The surface that this binder comes to cover is built mainly from helices, with an adjoining strand and a short stretch of loop. It is rich in lysine, interspersed with leucine, phenylalanine and other nonpolar side chains. It belongs to a RelE/StbE family mRNA interferase toxin from a type II toxin-antitoxin system of Methanobacterium.

The target sequence is: MTFFLDVSDEAKHRLRKLKKKDPELTKRILKKFDLIIKNPYHYEVLKGDLHDARKAPVGDKYRIIFDIHEDEKSVIILLFGHRKDIYTKNELFKAFQKSKKRR

The starting design, a 77-residue minibinder, is: EELSEEEREAERIAEEVADAIGDSNDFDPNSTRDERFDKVLEKIAKKDGKHTVAELRAMKGLPSFSLFRVLFRIFFE

This is the structural model for those sequences.
Amino acid sequence: MTFFLDVSDEAKHRLRKLKKKDPELTKRILKKFDLIIKNPYHYEVLKGDLHDARKAPVGDKYRIIFDIHEDEKSVIILLFGHRKDIYTKNELFKAFQKSKKRR
Amino acid sequence: EELSEEEREAERIAEEVADAIGDSNDFDPNSTRDERFDKVLEKIAKKDGKHTVAELRAMKGLPSFSLFRVLFRIFFE
């Protein structure tokens, strides 16, 4: 039961920068996208302003934040970043607002 | 938790796509989009050893192939 992948504009921009800066972390993130789309409900649901979005770890220090569009059978990658600061990024909230409007 | 044979193949292909993207430094700046796409598929076919490029293209309807298509558009377009 694999979902289709979509990636927010904000996350696309980060991925392009990250590939130049840290190709190995980029590979780890892309491999995690594959795991996420294969079982997106496995991952923890967020609360508060990000309610219904979910998080997946990449190692100890990084997180991927994504939304599920059940009707489209799609996972929307909203953003990724270091666990200490990803939850306060305006990019994340912007991506989440756009994802919710598309539902 | 049991994966079908089709799901196992798609998973291997998705992992090979992620590796190819992370390792790609050798694209000719004058190449067309289709040529770059074919080169990535050729790399996957060589590493996989089980599929030709034509067979990989035939998987386009699978959700795991959407992973390849989206990632290709991000990094190579």
């Amino acid at each position: 039961m694999t979902f289709f992948l979509d990636v927010s504009d904000e996350a696309k921009h980060r991925l392009r920068k990250l590939k130049k800066k840290d190709p190995e972390l980029t590979k780890r993130i892309l491999k995690k996208f594959d795991l996420i789309i294969k079982n997106p409900y496995h991952y923890e649901v967020l609360k508060g302003d990000l309610h219904d979005a979910r998080k997946a770890p990449v190692g100890d220090k990084y997180r991927i934040i994504f939304d599920i569009h059940e009707d489209e059978k799609s996972v929307i990658i909203l953003l990724f970043g270091h666990r200490k600061d990803i939850y306060t990024k305006n990019e994340l909230f912007k991506a989440f607002q756009k994802s919710k409007k598309r539902r | 938790e049991e994966l079908s044979e089709e799901e196992r193949e798609a998973e291997r292909i998705a992992e090979e796509v992620a590796d190819a993207i992370g390792d790609s430094n050798d694209f000719d700046p004058n190449s067309t989009r289709d040529e770059r796409f074919d080169k990535v598929l050729e790399k996957i076919a060589k590493k996989d050893g089980k599929h030709t490029v034509a067979e990989l293209r035939a998987m386009k309807g699978l959700p795991s192939f959407s992973l390849f298509r989206v990632l290709f558009r991000i990094f190579f377009e």

Every structure and binding effect described here is predicted by computation, not measured. Each candidate carries one or two substitutions in the binder and is compared with the working design, the best one up to that point.

## Candidate 1: G22->V/N25->D

Binder G22 lies in helix 1 and N25 in the following loop; the starting design has no reliable placement from which to read their contacts. G22->V/N25->D is expected to raise affinity, and the candidate becomes the working design. V22 rests against target P23, T26 and K27, while D25 finds no lasting partner. Valine plausibly supplies a nonpolar anchor that glycine lacks, but neither substitution is tested alone.

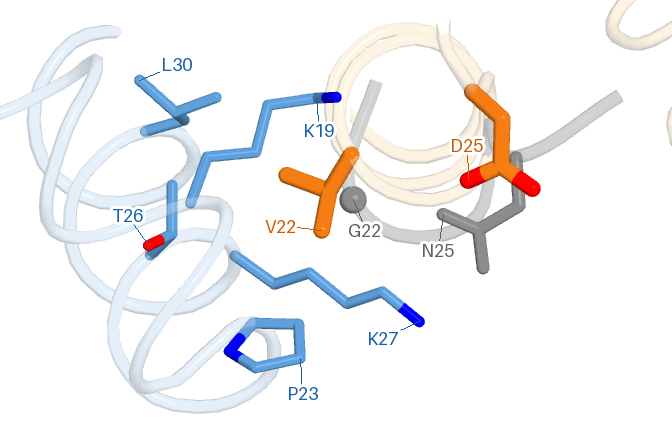
G22->V/N25->D is shown with old side chains in gray, new ones in orange, and target K19, P23, T26, K27 and L30 in blue. Dashes in these pictures mark polar contacts in a single prediction; the description keeps to bonds found in a majority of the models.

## Candidate 2: D23->M

Binder D23, in helix 1, forms a salt bridge with target K27. The D23->M variant is predicted to engage the target far less strongly than the working design does. No dependable bound arrangement emerges, probably because uncharged methionine cannot keep the ion pair.

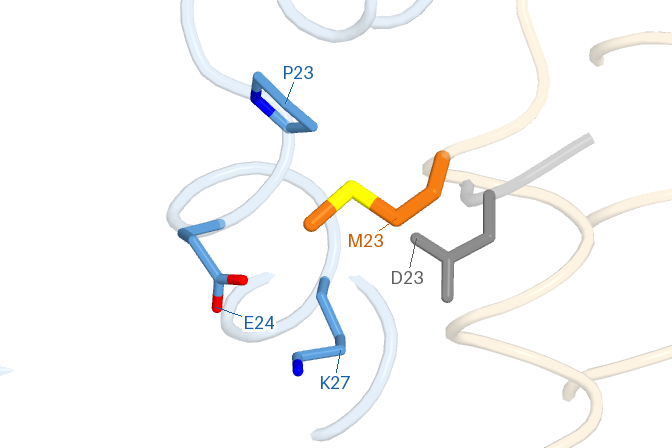
D23->M is shown with target P23, E24 and K27.

## Candidate 3: D23->Q

Glutamine now replaces the same aspartate opposite target K27. Against the target, the D23->Q variant is computed to perform far worse than the working design. Its placement is again uncertain. Glutamine can form hydrogen bonds but is neutral, which suggests that polarity alone cannot stand in for the negative charge.

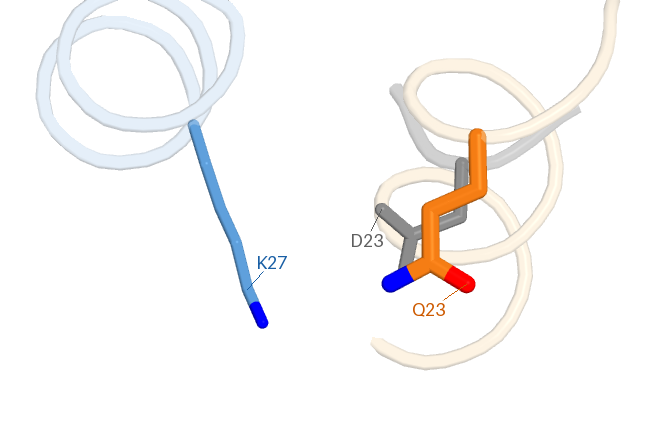
D23->Q is shown with target K27.

## Candidate 4: L67->F

In helix 4, binder L67 lies against target D34. L67->F is expected to raise affinity and is carried forward. The phenylalanine reaches target L5 and F33 as well as D34, so its larger ring probably covers a nonpolar patch that leucine fills poorly.

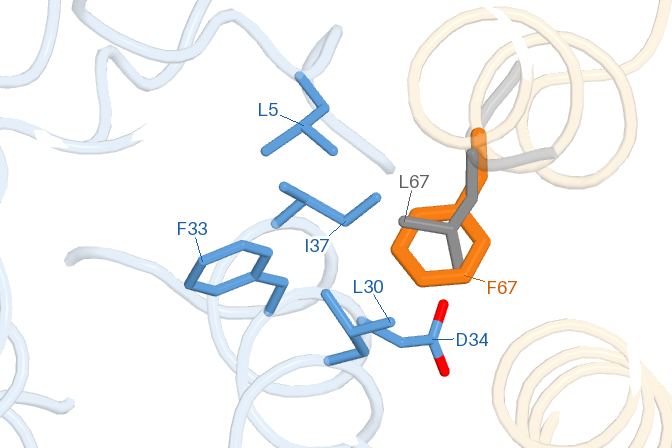
L67->F is shown with target L5, L30, F33, D34 and I37.

## Candidate 5: A10->E/I21->M

In helix 1, binder A10 grazes target K38, and I21 grazes target K19 and L30. The A10->E/I21->M variant is predicted to engage the target about as strongly as the working design and is not kept. E10 remains marginal to target K38, forming no salt bridge. M21 makes a backbone hydrogen bond with target K19, but binder F75 loses target R16, so gain and loss may cancel.

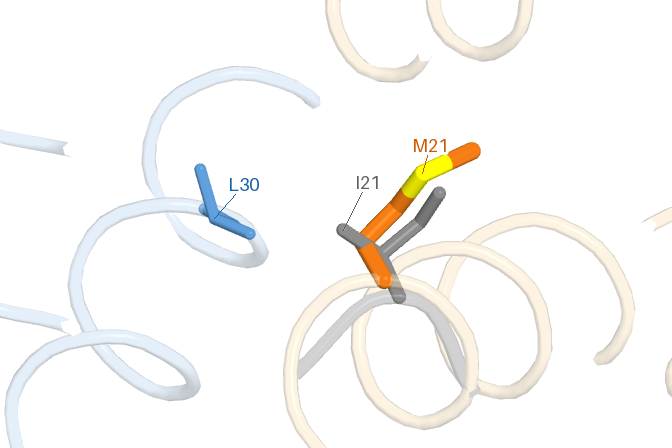
I21->M is shown with target L30.

## Candidate 6: V70->T

Binder V70, in helix 4, sits against L5 of the target strand. The V70->T variant is computed to perform on par with the working design, so valine stays. The similarly shaped threonine keeps that packing and hydrogen-bonds to the L5 backbone. Binder E11, F67 and L71 gain contact with target K38, I37 and L5, respectively, while binder A14 loses target D34. The cost of taking a hydroxyl out of water may offset the gains.

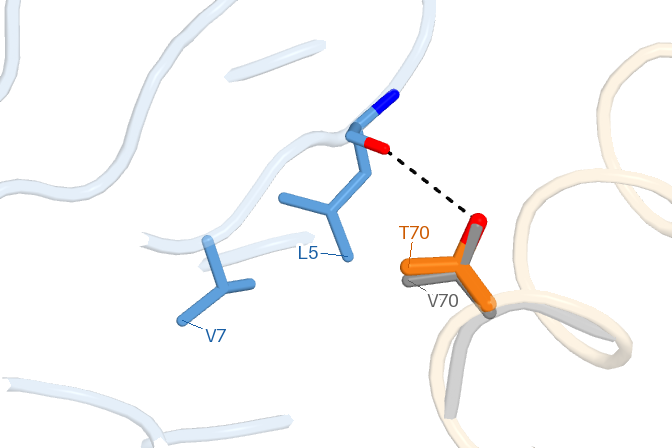
V70->T is shown with target L5 and V7.

## Candidate 7: F75->M

Binder F75, in helix 4, contacts target L15, R16, K19 and L30. F75->M is expected to lower affinity and is set aside. Methionine retains only target L15 and K19. A flexible, narrow chain probably covers the leucines and the hydrocarbon stems of the basic residues less well than a ring.

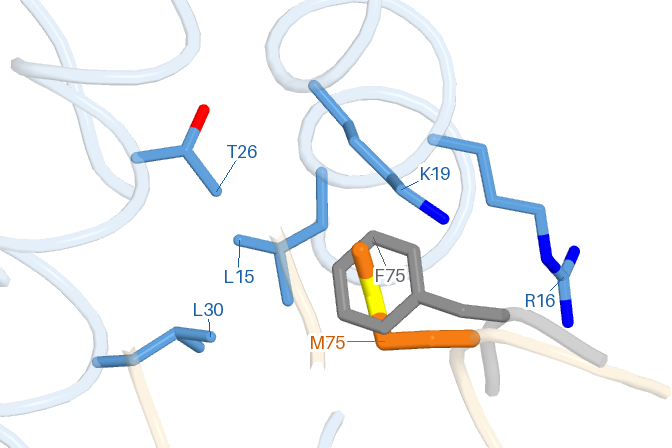
F75->M is shown with target L15, R16, K19, T26 and L30.

## Candidate 8: L71->W

On the same helix, binder L71 meets target L30. The L71->W variant is predicted to engage the target far less strongly than the working design does. It cannot be placed reliably, perhaps because the bulky indole does not fit between the two proteins.

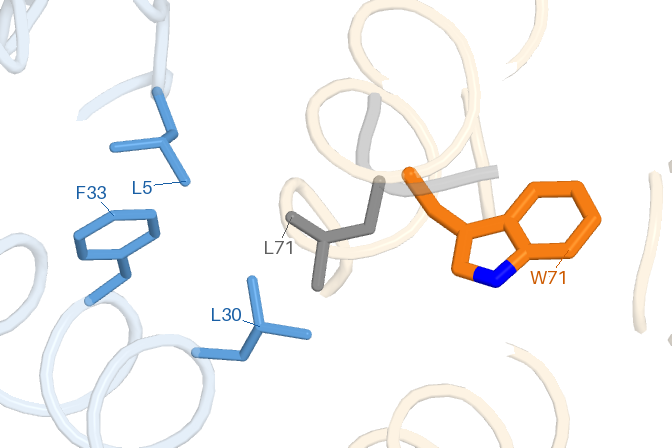
L71->W is shown with target L5, L30 and F33.

## Candidate 9: K60->S

Binder K60, in helix 3, has no persistent contact with the target. The K60->S variant is computed to perform better than the working design and replaces it. S60 also stays clear of the target, and binder P63 loses its contact with target T2, so the contacts do not explain the gain. Removing a positive charge may ease the approach to a lysine-rich surface.

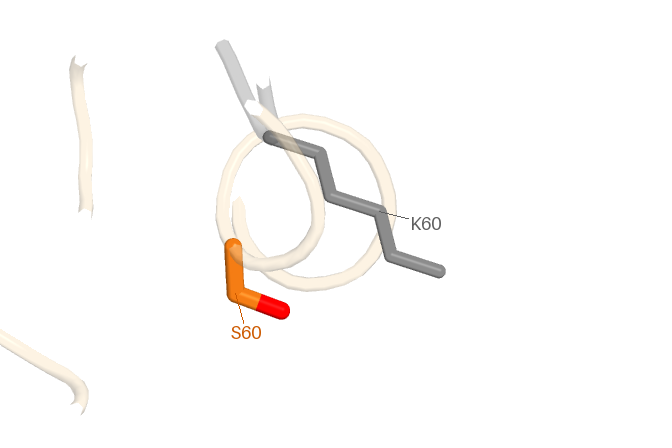
K60->S is shown with no target residue near enough to draw.

## Candidate 10: F67->L

Binder F67 now touches target L5, F33, D34 and I37. The reversion F67->L is expected to lower affinity sharply, so phenylalanine stays. Leucine holds target L5 and D34 but misses F33 and I37. Elsewhere, binder A18 gains target L30 and binder A14 loses target D34. As in candidate 4, the reach of the ring appears to matter.

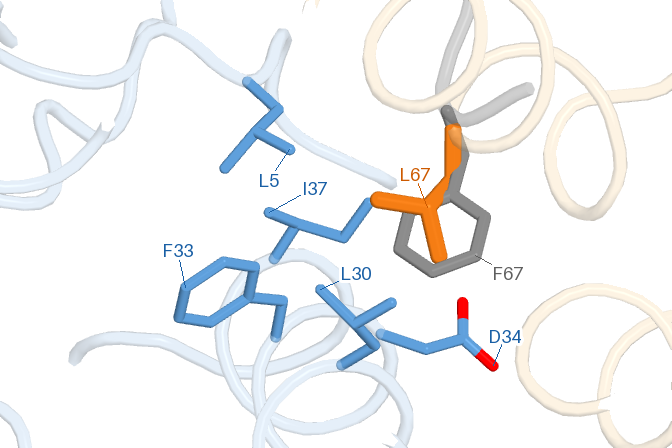
F67->L is shown with target L5, L30, F33, D34 and I37.

## Candidate 11: D25->L

Binder D25, in the loop after helix 1, only brushes target K19. The D25->L variant is predicted to engage the target far less strongly than the working design does. Leucine actually makes fuller contact with K19, so contact alone is a poor guide here. Aspartate may instead support the loop's shape or attract the basic surface from a distance.

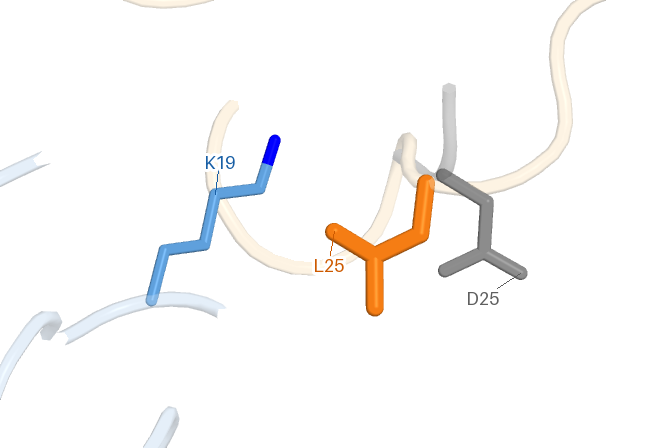
D25->L is shown with target K19.

## Candidate 12: S24->N

In the same loop, binder S24 makes a backbone hydrogen bond with target K19. The S24->N variant is computed to perform worse than the working design. The bond disappears, leaving only a glancing contact with K19. The larger side chain may shift the loop out of hydrogen-bonding position.

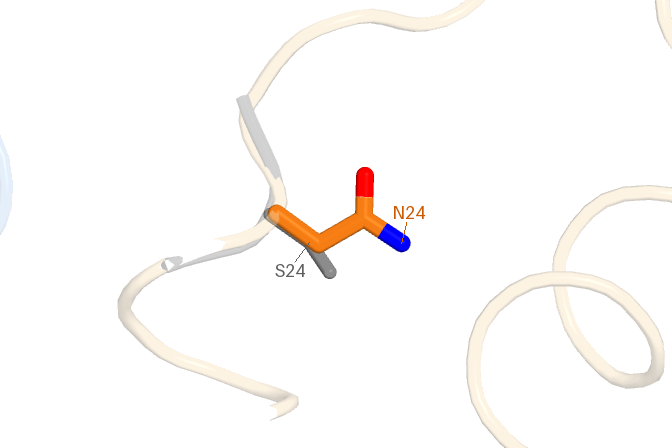
S24->N is shown with no target residue near enough to draw.

## Candidate 13: F67->I/F75->H

Binder F67 contacts target L5, F33, D34 and I37, while binder F75 contacts target L15, R16 and K19. F67->I/F75->H is expected to lower affinity greatly. No trustworthy arrangement of the complex remains. Isoleucine has less reach and histidine is more polar, so both patches may suffer, although the loss cannot be divided between them.

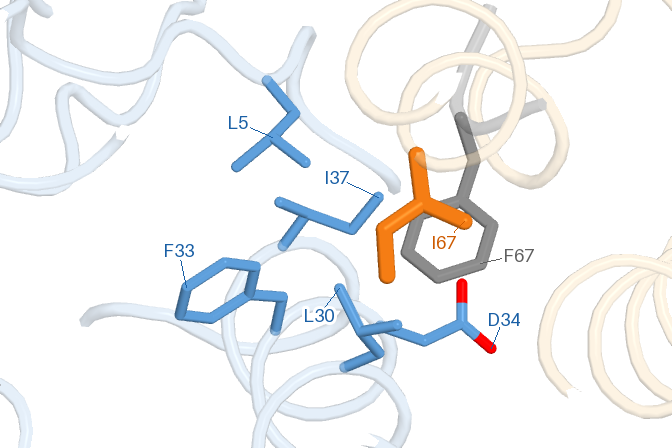
F67->I is shown with target L5, L30, F33, D34 and I37.

## Candidate 14: A14->Y

Binder A14, in helix 1, lies against target D34. The A14->Y variant is predicted to engage the target more strongly than the working design and is adopted. Tyrosine rests on target L30 and D34 and hydrogen-bonds to the L30 backbone, a combination that probably explains the gain. Other contacts shift: binder A18 trades target K31 for L30, binder F75 gains target T26, and binder F67 and L71 lose target L5 and L30, respectively.

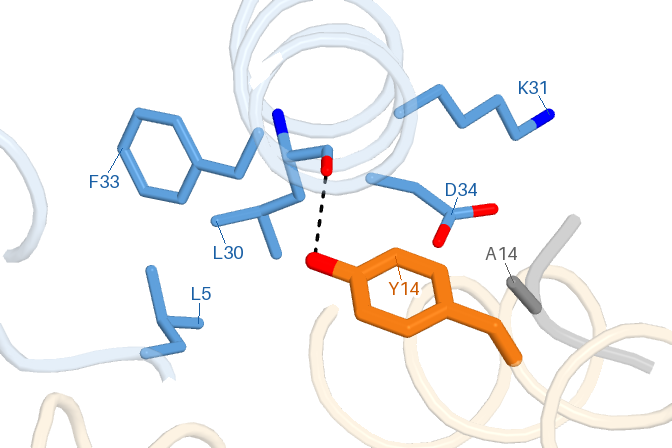
A14->Y is shown with target L5, L30, K31, F33 and D34.

## Candidate 15: G61->E

Binder G61, in helix 3, has no regular partner on the target. The G61->E variant is computed to perform on par with the working design and is not retained. Glutamate finds no partner either, so extra negative charge does not seem to help at every position.

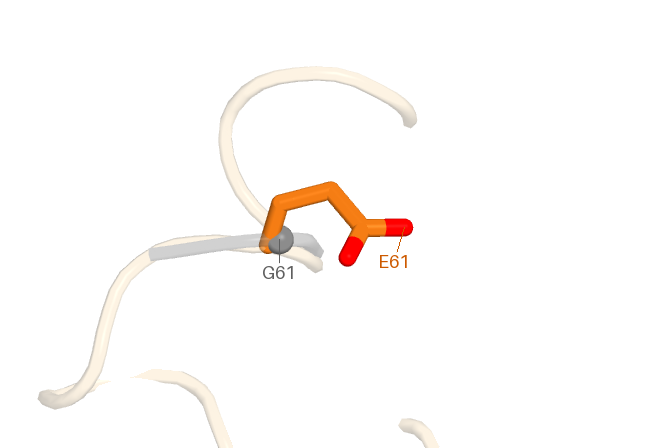
G61->E is shown with no target residue near enough to draw.

## Candidate 16: V70->T

With S60 and Y14 now in the binder, V70 still sits against target L5. V70->T is expected to leave affinity essentially intact, and valine again stays. Threonine keeps the packing, this time without the hydrogen bond, while binder L71 loses contact with target L5. Shape appears to matter more than polarity here.

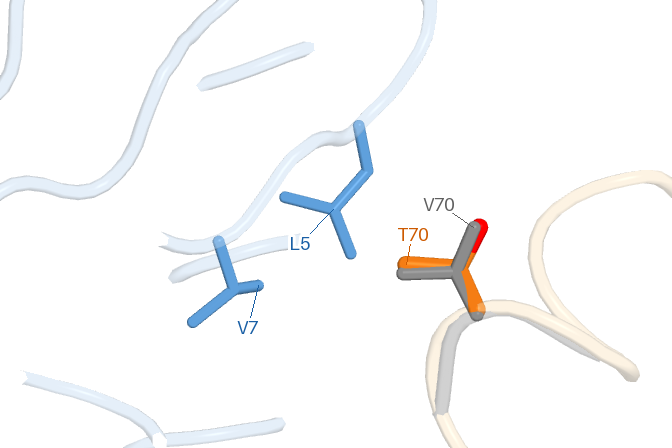
V70->T is shown with target L5 and V7.

## Candidate 17: A18->G

Binder A18, in helix 1, presses its methyl group against target L30. The A18->G variant is predicted to engage the target far less strongly than the working design does. Its position on the target becomes uncertain. Glycine removes the methyl group and tends to destabilize helices, and either effect could be responsible.

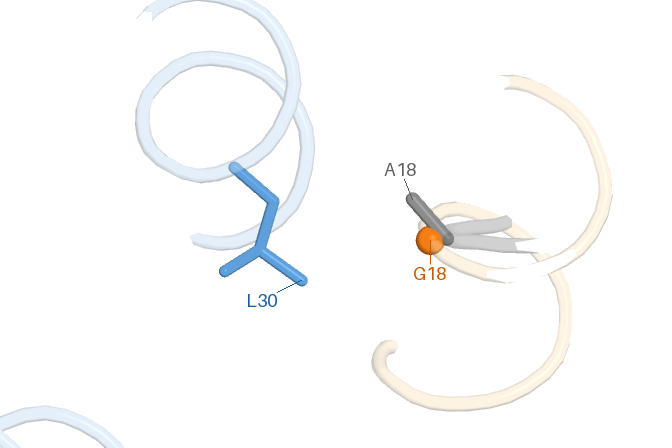
A18->G, laid onto the earlier design's pose, is shown with target L30.

## Candidate 18: E5->R/E6->A

Binder E5 and E6, early in helix 1, make no sustained contact with the target. The E5->R/E6->A variant is computed to perform better than the working design and is kept. Neither new residue settles on the target; binder F67 regains target L5, while binder F75 loses target T26 and L30. These contacts offer no clear explanation. The pair may relieve repulsion within a glutamate-rich helix, but their separate effects are unknown.

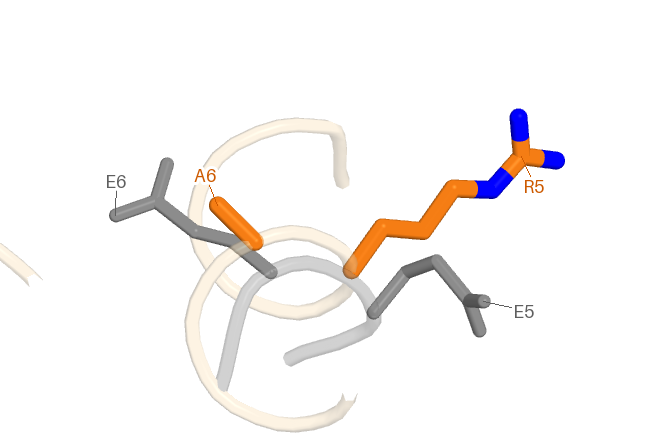
E5->R/E6->A is shown with no target residue near enough to draw.

## What the target wants from a binder

Candidate 18 is the best design overall and is predicted to perform far better than the start. It carries E5->R/E6->A/A14->Y/G22->V/N25->D/K60->S/L67->F.

Its sequence is: EELSRAEREAERIYEEVADAIVDSDDFDPNSTRDERFDKVLEKIAKKDGKHTVAELRAMSGLPSFSFFRVLFRIFFE

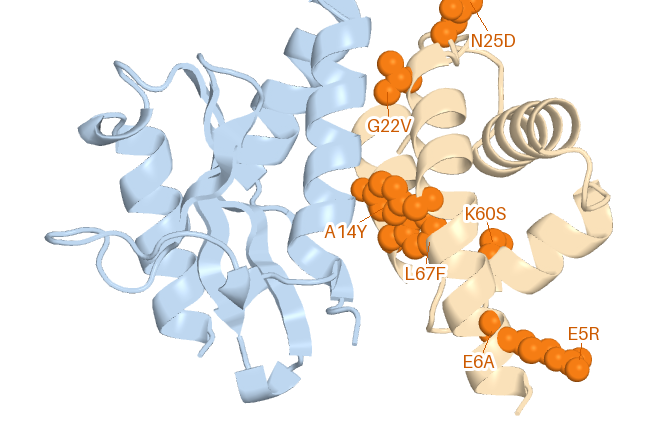
The final complex is shown with the target in pale blue, the binder in pale orange, and side chains that differ from the start as orange spheres.

The predictions favor nonpolar packing from two binder helices, bordered by acidic residues. On helix 1, they favor tyrosine at position 14 and alanine at 18, both against target L30. Binder V22, introduced together with D25, covers target P23, T26 and K27.

On helix 4, they favor phenylalanine at 67 and 75 and leucine over tryptophan at 71, while position 70 accepts valine or threonine. In the final model, binder F67, V70 and L71 gather around target L5, and F75 covers target L15, R16 and K19. Binder I74, never varied, contacts target V7, K12 and L15 and makes a backbone hydrogen bond with target R16.

Along the polar border, the predictions favor aspartate at binder position 23 for its salt bridge with target K27, followed by serine at 24 and aspartate at 25. Binder D19 and D26 pair with target K31 and K20, respectively, and binder E11 hydrogen-bonds to target T2, though these positions are untested. Net charge is not a sufficient guide, since favorable changes away from the interface move it in both directions.

The predictions argue against neutral replacements for binder D23, leucine at 25, asparagine at 24, glycine at 18, great bulk at 71, and the loss of either phenylalanine at 67 or 75.